# A minibinder for a phage head-tail adapter protein

The target is a phage head-tail adapter protein from Bacillaceae.

Target sequence: MWKNEYKPPRLKSSDLRIPVTFYEYEEKQGPLPGQKEKKILFECLAKIDGIWLKDMERAKQNGTLSEVTVIIRDPIGSYVPTNKHYIEINDDLYPDHYNIKHVQPDVQDRSFINIIGKLAS

Starting binder sequence: MSRFERMLRRMQIAVRTGPNLDQAAEQILDLLEEEADDMSPEERQRIEEIAARIFKRMREEARRRRAG

In silico complex, binder last:
Amino acid sequence: MWKNEYKPPRLKSSDLRIPVTFYEYEEKQGPLPGQKEKKILFECLAKIDGIWLKDMERAKQNGTLSEVTVIIRDPIGSYVPTNKHYIEINDDLYPDHYNIKHVQPDVQDRSFINIIGKLAS
Amino acid sequence: MSRFERMLRRMQIAVRTGPNLDQAAEQILDLLEEEADDMSPEERQRIEEIAARIFKRMREEARRRRAG
Repeated sequence: MWKNEYKPPRLKSSDLRIPVTFYEYEEKQGPLPGQKEKKILFECLAKIDGIWLKDMERAKQNGTLSEVTVIIRDPIGSYVPTNKHYIEINDDLYPDHYNIKHVQPDVQDRSFINIIGKLAS
Repeated sequence: MSRFERMLRRMQIAVRTGPNLDQAAEQILDLLEEEADDMSPEERQRIEEIAARIFKRMREEARRRRAG
């Protein structure tokens, strides 16, 4: 019954240092059908997390990283992330685009939210 | 001068006078952390959005310079 559980360090504002862009695609107004236009929804600083050692080794074998955790400060109604939205990470380690899979509050600090992104198909 | 305008000016100065991209970014992050307790959530969000745009431009410009 007696145990010491490891508790991860609390997030600081300065931990959020990687610029990210949230966007969606809209039908472009014009004569050509099927054209889509990128609409920027929100821009902020983030911490990118969720690469486990197992996941990194798997990604090396397959040549891709399948999911990322994007941690941002809660936008509080200025932007509501949904599974229709996409994430562009401005960092050379994450050149792919991601689609939002899930959003949840940070367990340690509710002023932050964790956004799970999957590789966009 | 408002807090928003003061922080914006300090971020611009860090970009202009920083010896390199990494140090300019660290100065801006230190500024955001230093002011964190005194900002409302809405003010903090506005400042962070602007900082993100600055970081994005700095990274894009650094890539362009390396390519040239």

Every structure here is computed, and every ranking is a prediction drawn from a modelled interface rather than a measurement.

## The target's Asn90 to Asp92 loop

What happens with glutamine in place of Glu48 and histidine in place of Arg63 in the binder's third helix? In the starting design, our baseline, Glu48 forms a salt bridge with the target's Arg73, while Arg63 hydrogen-bonds to target Asn90 and pairs with Asp92. The candidate ranks worse. Gln48 only grazes target Cys44 and Leu45, and His63 hardly reaches Asp92. Histidine is shorter and mostly uncharged, which may suit this acidic loop less well.

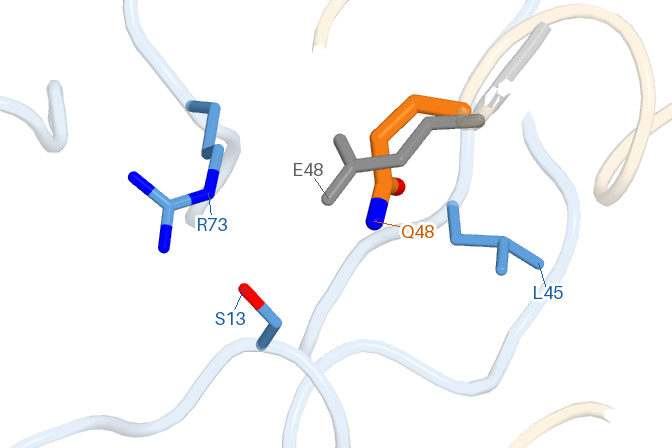
Glutamine in place of Glu48 near target Ser13, Leu45 and Arg73, with the old side chain gray, the new one orange and target residues blue. Here and below, any dashes link polar atoms that lie close in one sampled model; some don't hold up in repeat predictions, and the text doesn't count them.

How about valine in place of Leu29 and lysine in place of Arg59? Leu29, in the second helix, rests against target Ser14 and Arg17. Arg59 lies on target Pro19, hydrogen-bonds to the Asn90 backbone and pairs with Asp91. This ranks far worse, with no reliable docking. Valine may fall short, or lysine may lack arginine's broad hydrogen-bonding tip.

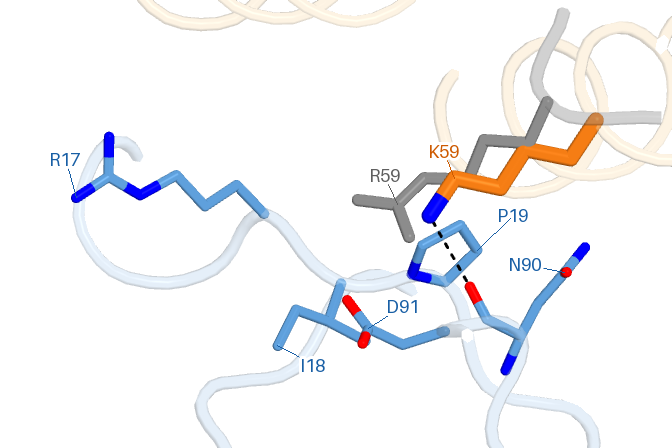
Lysine in place of Arg59, with target Pro19, Asn90 and Asp91.

Suppose we put aspartate in place of Arg59, along with glutamine in place of Arg53, which pairs with target Glu43? Again the ranking is far worse, and the binder's position is uncertain. Both mutations remove positive charge opposite acidic residues, and Asp59 would probably repel target Asp91.

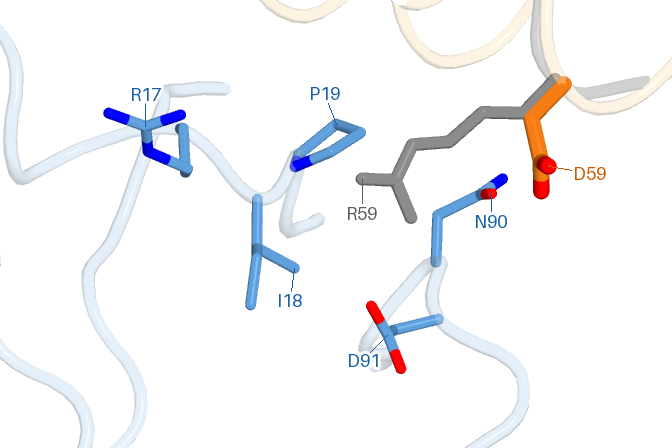
Aspartate in place of Arg59, overlaid on the baseline pose beside target Pro19, Asn90 and Asp91.

## Around the target's Ser14, Arg17 and Glu43

What of aspartate in place of Glu26 and glutamate in place of Lys56? Glu26, in the second helix, pairs with target Arg17, while Lys56 touches target Pro19 and pairs with Glu43. The candidate ranks far worse and finds no convincing fit. Charge reversal beside Glu43 is a plausible cause, though the shorter acid at 26 may contribute.

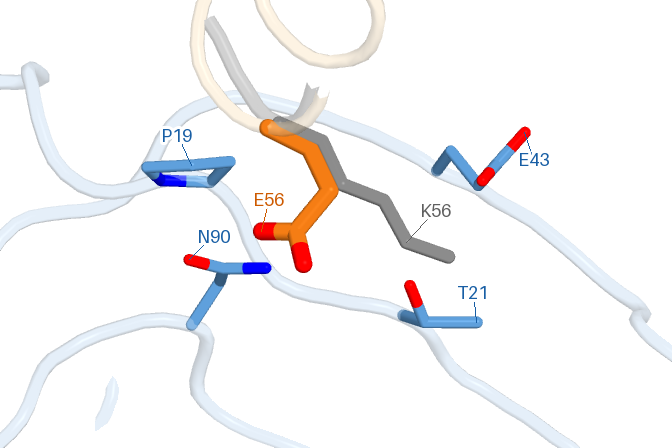
Glutamate in place of Lys56, overlaid on the baseline pose near target Pro19, Glu43 and Asn90.

And serine in place of Glu26, with aspartate in place of Glu49, which leans on target Phe42? This also comes out far worse, without a dependable placement. Serine cannot form the salt bridge to target Arg17, and Asp49 keeps a negative charge near target Glu43 while offering less packing surface.

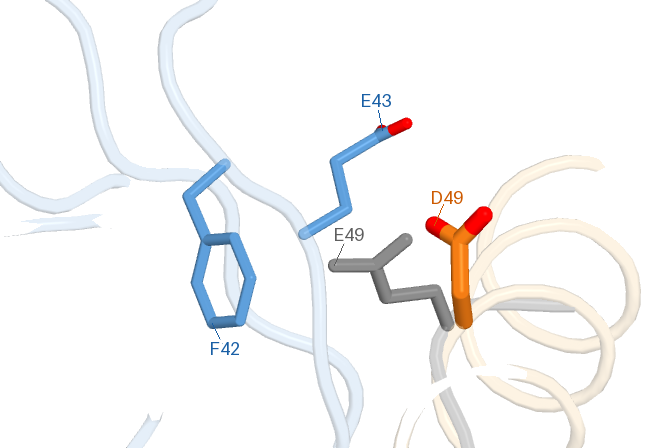
Aspartate in place of Glu49, with target Phe42 and Glu43.

How does the binder take leucine in place of Glu33 and arginine in place of Glu48, the partner of target Arg73? Glu33, in the second helix, touches target Lys12 and hydrogen-bonds to the backbone of Ser13 and Ser14. The result is a far worse ranking and no trustworthy complex. Leucine's side chain cannot accept hydrogen bonds, and Arg48 would probably face a like charge.

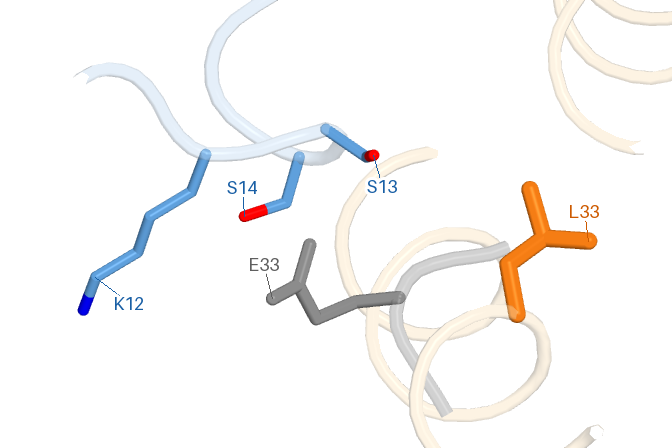
Leucine in place of Glu33, overlaid on the baseline pose by target Lys12, Ser13 and Ser14.

What follows from asparagine in place of Gln45 and lysine in place of Glu49? Both old residues, early in the third helix, touch target Phe42, and Gln45 hydrogen-bonds to target Ser78. The candidate ranks far better and becomes the baseline, carrying both mutations forward. Asn45 keeps those contacts and adds a hydrogen bond to the target's Pro75 backbone, while binder Pro41 settles against target Ile76. Lys49 just brushes target Glu43. The shorter amide may seat the helix more closely, and lysine may relieve repulsion, but their contributions cannot be separated here.

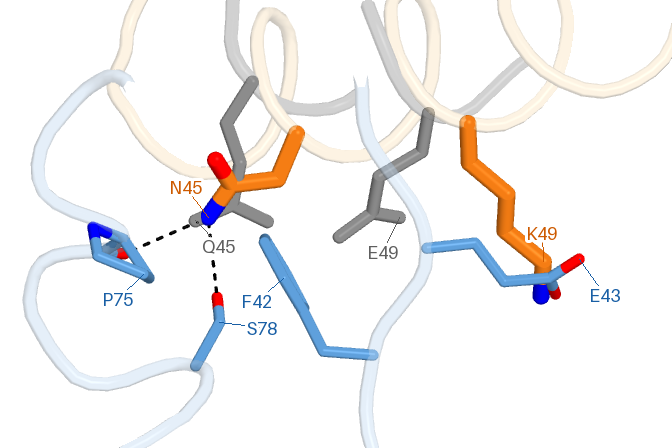
Asparagine in place of Gln45 and lysine in place of Glu49, with target Phe42, Glu43, Pro75 and Ser78.

Now, what about phenylalanine in place of Leu29 and arginine in place of Lys56? Leu29 still meets target Ser14 and Arg17, and Lys56 now lies against target Pro19 and Asn90. This pair ranks far worse. Phe29 contacts target Ser14, Leu16 and Leu45, while Arg56 leaves Pro19, keeps Asn90 and pairs with Glu43. Both Phe29 and binder Phe55 are out of touch with target Arg17, suggesting that the larger side chains disturb the fit.

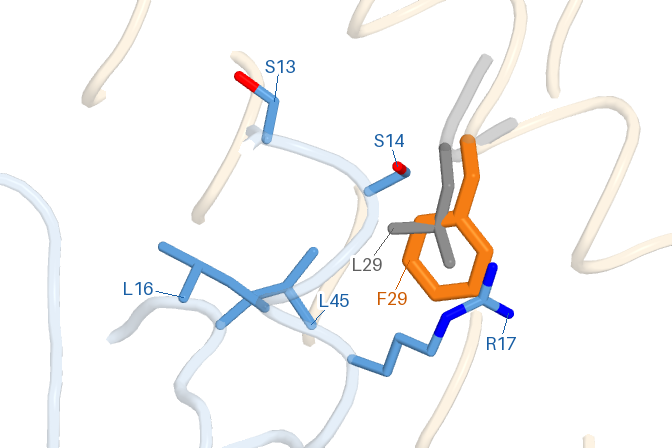
Phenylalanine in place of Leu29, with target Ser14, Leu16, Arg17 and Leu45.

What changes with proline in place of Met1 and aspartate in place of Glu33? Met1 has no lasting target contact, and in this baseline Glu33 only skims target Ser13 and Ser14. The ranking is about the same, so neither mutation is kept. Pro1 stays clear, while Asp33 hydrogen-bonds to both serines. Those bonds may merely offset the cost of burying a charge.

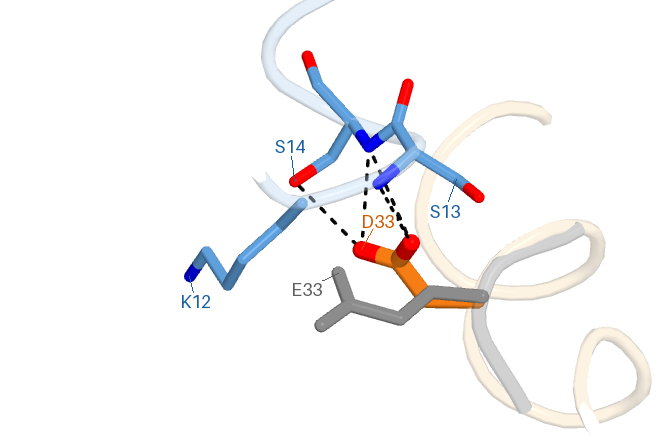
Aspartate in place of Glu33, with target Lys12, Ser13 and Ser14.

## The target's Leu45 and Arg73

How do serine in place of Ala51 and methionine in place of Arg63 compare? Ala51 scarcely touches target Leu45, and Arg63 pairs with target Asp92. The candidate ranks worse. Ser51 rests on Leu45, but Met63 makes no steady contact, and binder Glu26 and Leu29 let go of target Arg17. Losing salt bridges at separate sites probably outweighs the added packing.

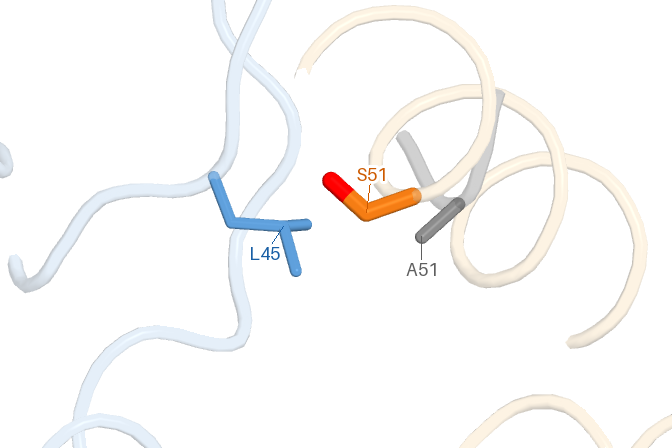
Serine in place of Ala51, beside target Leu45.

What if we have glutamine in place of Glu33 and proline in place of Glu48? Glu33 lightly touches target Ser13 and Ser14, while Glu48 now lies on target Cys44 and Leu45 and hydrogen-bonds to the latter's backbone. Together they rank far worse. Gln33 bonds to the serines' backbone and Pro48 meets target Phe42 and Cys44, but binder Pro41, Arg44 and Asn45 lose packing contacts. Proline likely distorts this stretch of helix.

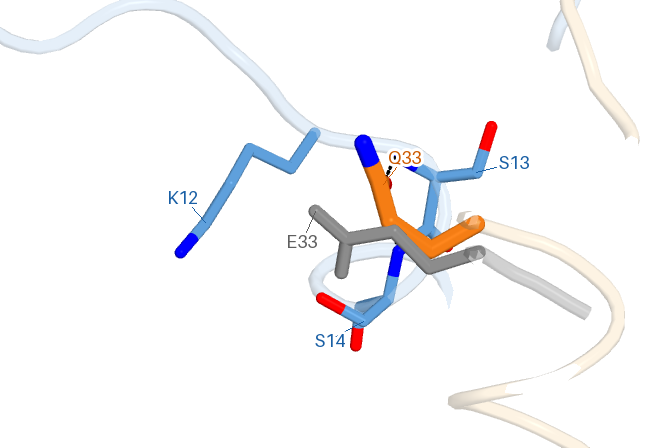
Glutamine in place of Glu33, with target Lys12, Ser13 and Ser14.

Consider tyrosine in place of Asn45 and methionine in place of Ala52: how do they fare? Asn45 touches target Phe42 and bonds to Pro75 and Ser78, and Ala52 sits against target Cys44 and Leu45. They rank far worse. Tyr45 has no steady partner, Met52 extends to target Pro19 and Glu43, and the salt bridges of binder Glu26 and Arg53 disappear. The added bulk may push the helices out of position.

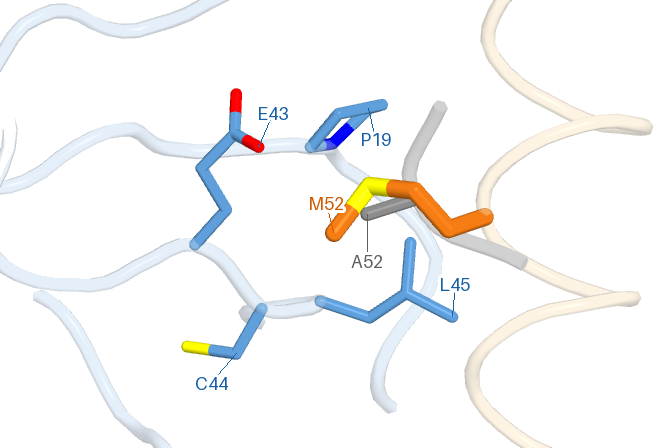
Methionine in place of Ala52, with target Pro19, Glu43, Cys44 and Leu45.

What comes of glutamate in place of Leu32, which grazes target Leu45, and leucine in place of Arg63, the partner of target Asp92? The candidate is ranked far worse. Glu32 finds no stable contact, Leu63 only brushes Asp92, and binder Arg59 loses its bond to the target's Asn90 backbone. The hold on that loop appears to loosen, and a charge at 32 may suit its nonpolar neighbour poorly.

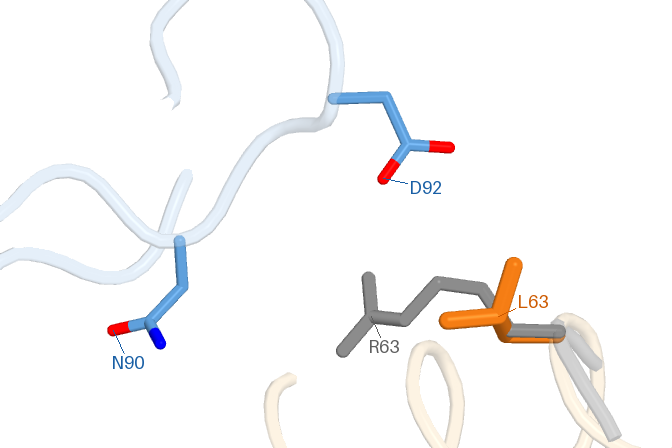
Leucine in place of Arg63, with target Asn90 and Asp92.

Where do arginine in place of Ile13 and leucine in place of Glu48 take us? Ile13, in the first helix, has no steady target contact, while Glu48 lies against target Cys44 and Leu45. This ranks better, and both mutations enter the baseline. Arg13 also stays clear of the target. Leu48 rests against target Arg73, which gains a salt bridge with binder Asp37. Leucine plausibly covers the arginine's hydrocarbon stem while Asp37 answers its charge, although an indirect effect of Arg13 remains possible.

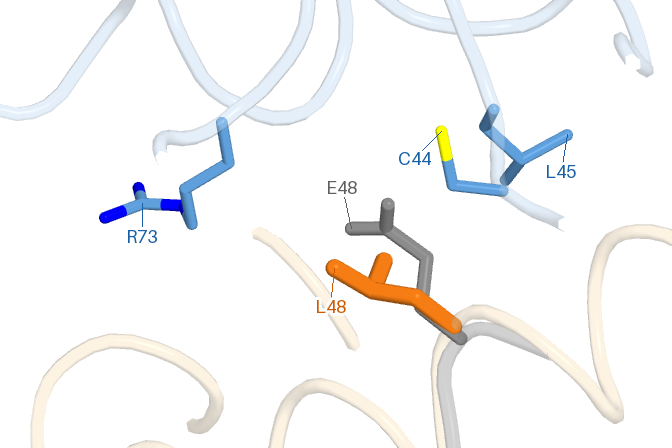
Leucine in place of Glu48, with target Cys44, Leu45 and Arg73.

## The binder's second and third helices

What about aspartate in place of Glu26, the partner of target Arg17, and glutamine in place of Asn45, which bonds to target Pro75 and Ser78? The ranking is far worse. Asp26 keeps its salt bridge, but Gln45 retains only its contact with target Phe42, and binder Asp37, Pro41 and Lys49 lose their partners. This suggests that asparagine's length matters at 45.

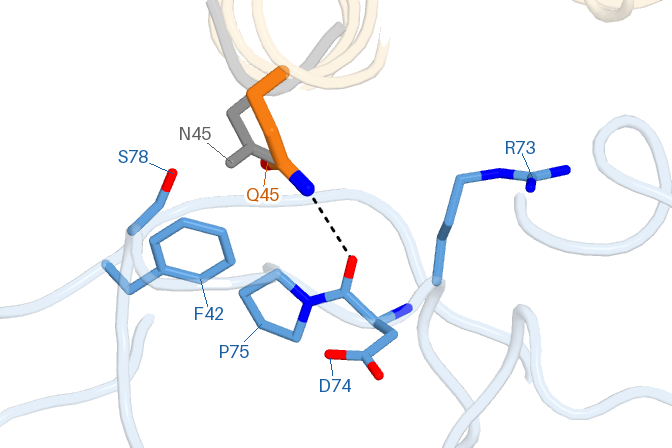
Glutamine in place of Asn45, with target Phe42, Pro75 and Ser78.

How does aspartate in place of Glu33 do alongside methionine in place of Ile47? Glu33 now touches target Lys12 and bonds to the Ser13 and Ser14 backbone, while Ile47 has no lasting target contact. The candidate ranks worse. Asp33 bonds to both serines but leaves Lys12, and Met47 stays clear. Since Asp33 appeared earlier without a penalty, the contacts give no firm explanation.

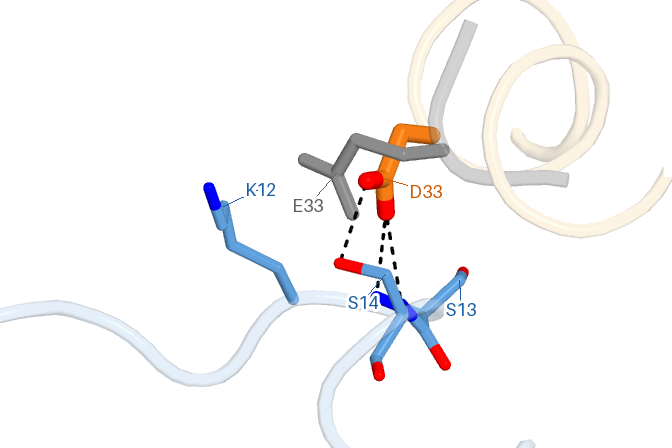
Aspartate in place of Glu33, beside target Lys12, Ser13 and Ser14.

And glutamate in place of Asp37, with tryptophan in place of Lys56? Asp37 pairs with target Arg73, and Lys56 lies on target Pro19 and Asn90. These rank far worse. Glu37 only skims target Arg73 and Ser111, while Trp56 spreads over target Pro19, Val20, Glu88 and Asn90. The wider contact apparently cannot repay a lost salt bridge and the removal of positive charge near acidic residues.

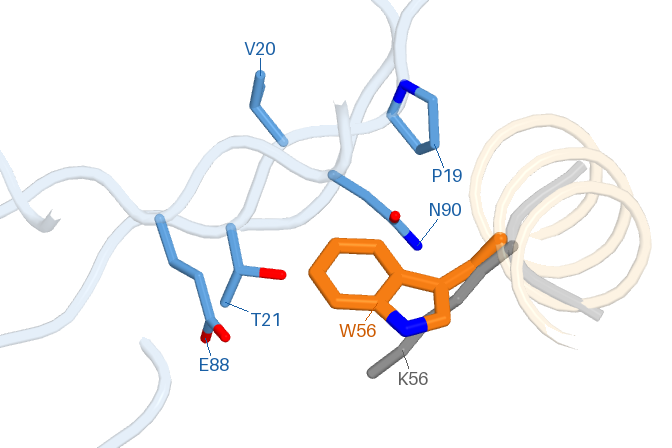
Tryptophan in place of Lys56, with target Pro19, Val20, Glu88 and Asn90.

What happens with valine in place of Leu29 and glycine in place of Ala52? Leu29 contacts target Ser14 and Arg17, and Ala52 nestles among target Pro19, Cys44 and Leu45. A far worse ranking follows, with no credible docking. Both mutations remove nonpolar surface and favor helices less, so either could be responsible.

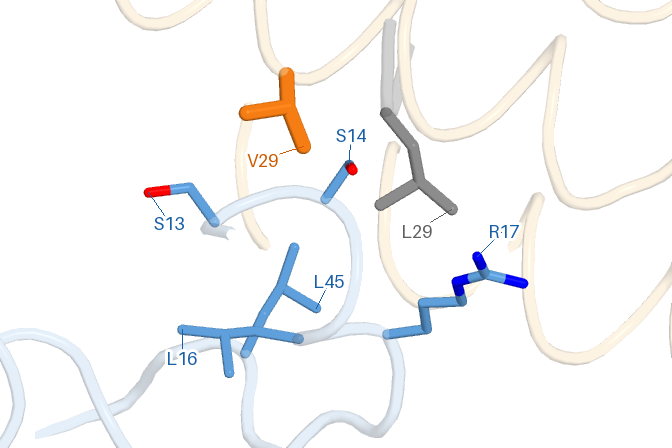
Valine in place of Leu29, with target Ser14, Arg17 and Leu45.

How about phenylalanine in place of Leu32 and lysine in place of Leu48? Leu32 lightly touches target Ser13 and Leu45, and Leu48 rests on target Arg73. The candidate ranks far worse, and its placement is unresolved. Lysine probably repels Arg73, and the aromatic ring may crowd the interface.

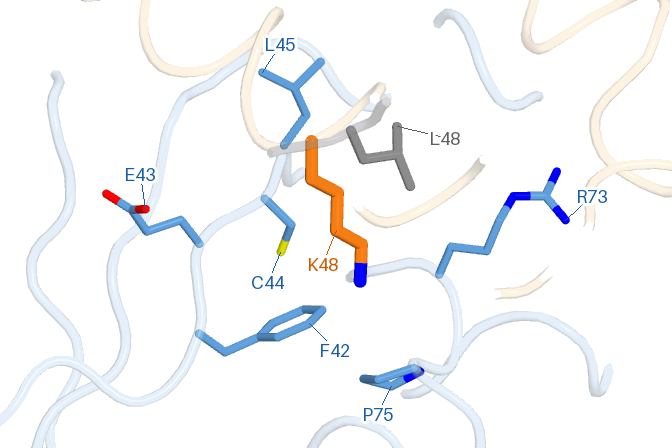
Lysine in place of Leu48, overlaid on the baseline pose near target Cys44, Leu45 and Arg73.

## What the target wants from a binder

The best design carries Arg13, Asn45, Leu48 and Lys49. It ranks far better than the start, and its interface is predicted with confidence.

Final binder sequence: MSRFERMLRRMQRAVRTGPNLDQAAEQILDLLEEEADDMSPEERNRILKIAARIFKRMREEARRRRAG

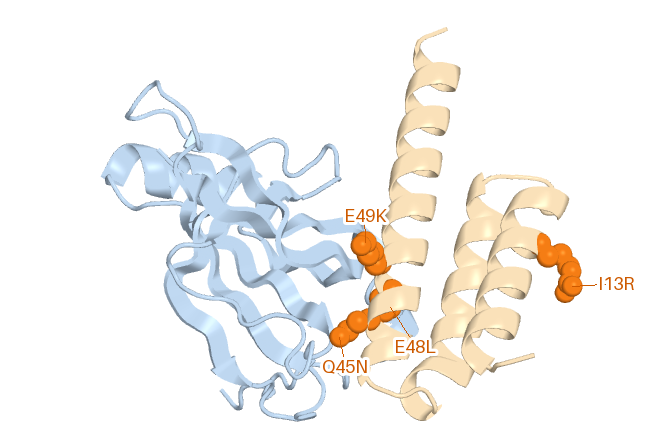
The final complex, with the target pale blue, the binder pale orange and side chains that differ from the start as orange spheres.

The predictions favor a snug centre, with binder Leu29, Ala52 and Phe55 covering the target's Arg17, Pro19 and Leu45. At one edge they favor a short amide at 45 for target Pro75 and Ser78, with Leu48 and Asp37 sharing target Arg73. Binder Glu26 answers target Arg17, and an acid at 33 suits the Ser13 and Ser14 backbone.

Along the third helix they favor positive side chains: Lys49 and Arg53 near target Glu43, Lys56 by Asn90, and Arg59, Arg63 and Arg66 facing Asp91 and Asp92.

Because mutations came in pairs, each preference is an inference. The predictions argue against resizing 29 or 52, placing proline or positive charge at 48, lengthening 45, and replacing Lys56, Arg59 or Arg63. Extra contacts at one position often accompany a worse ranking when contacts elsewhere are lost.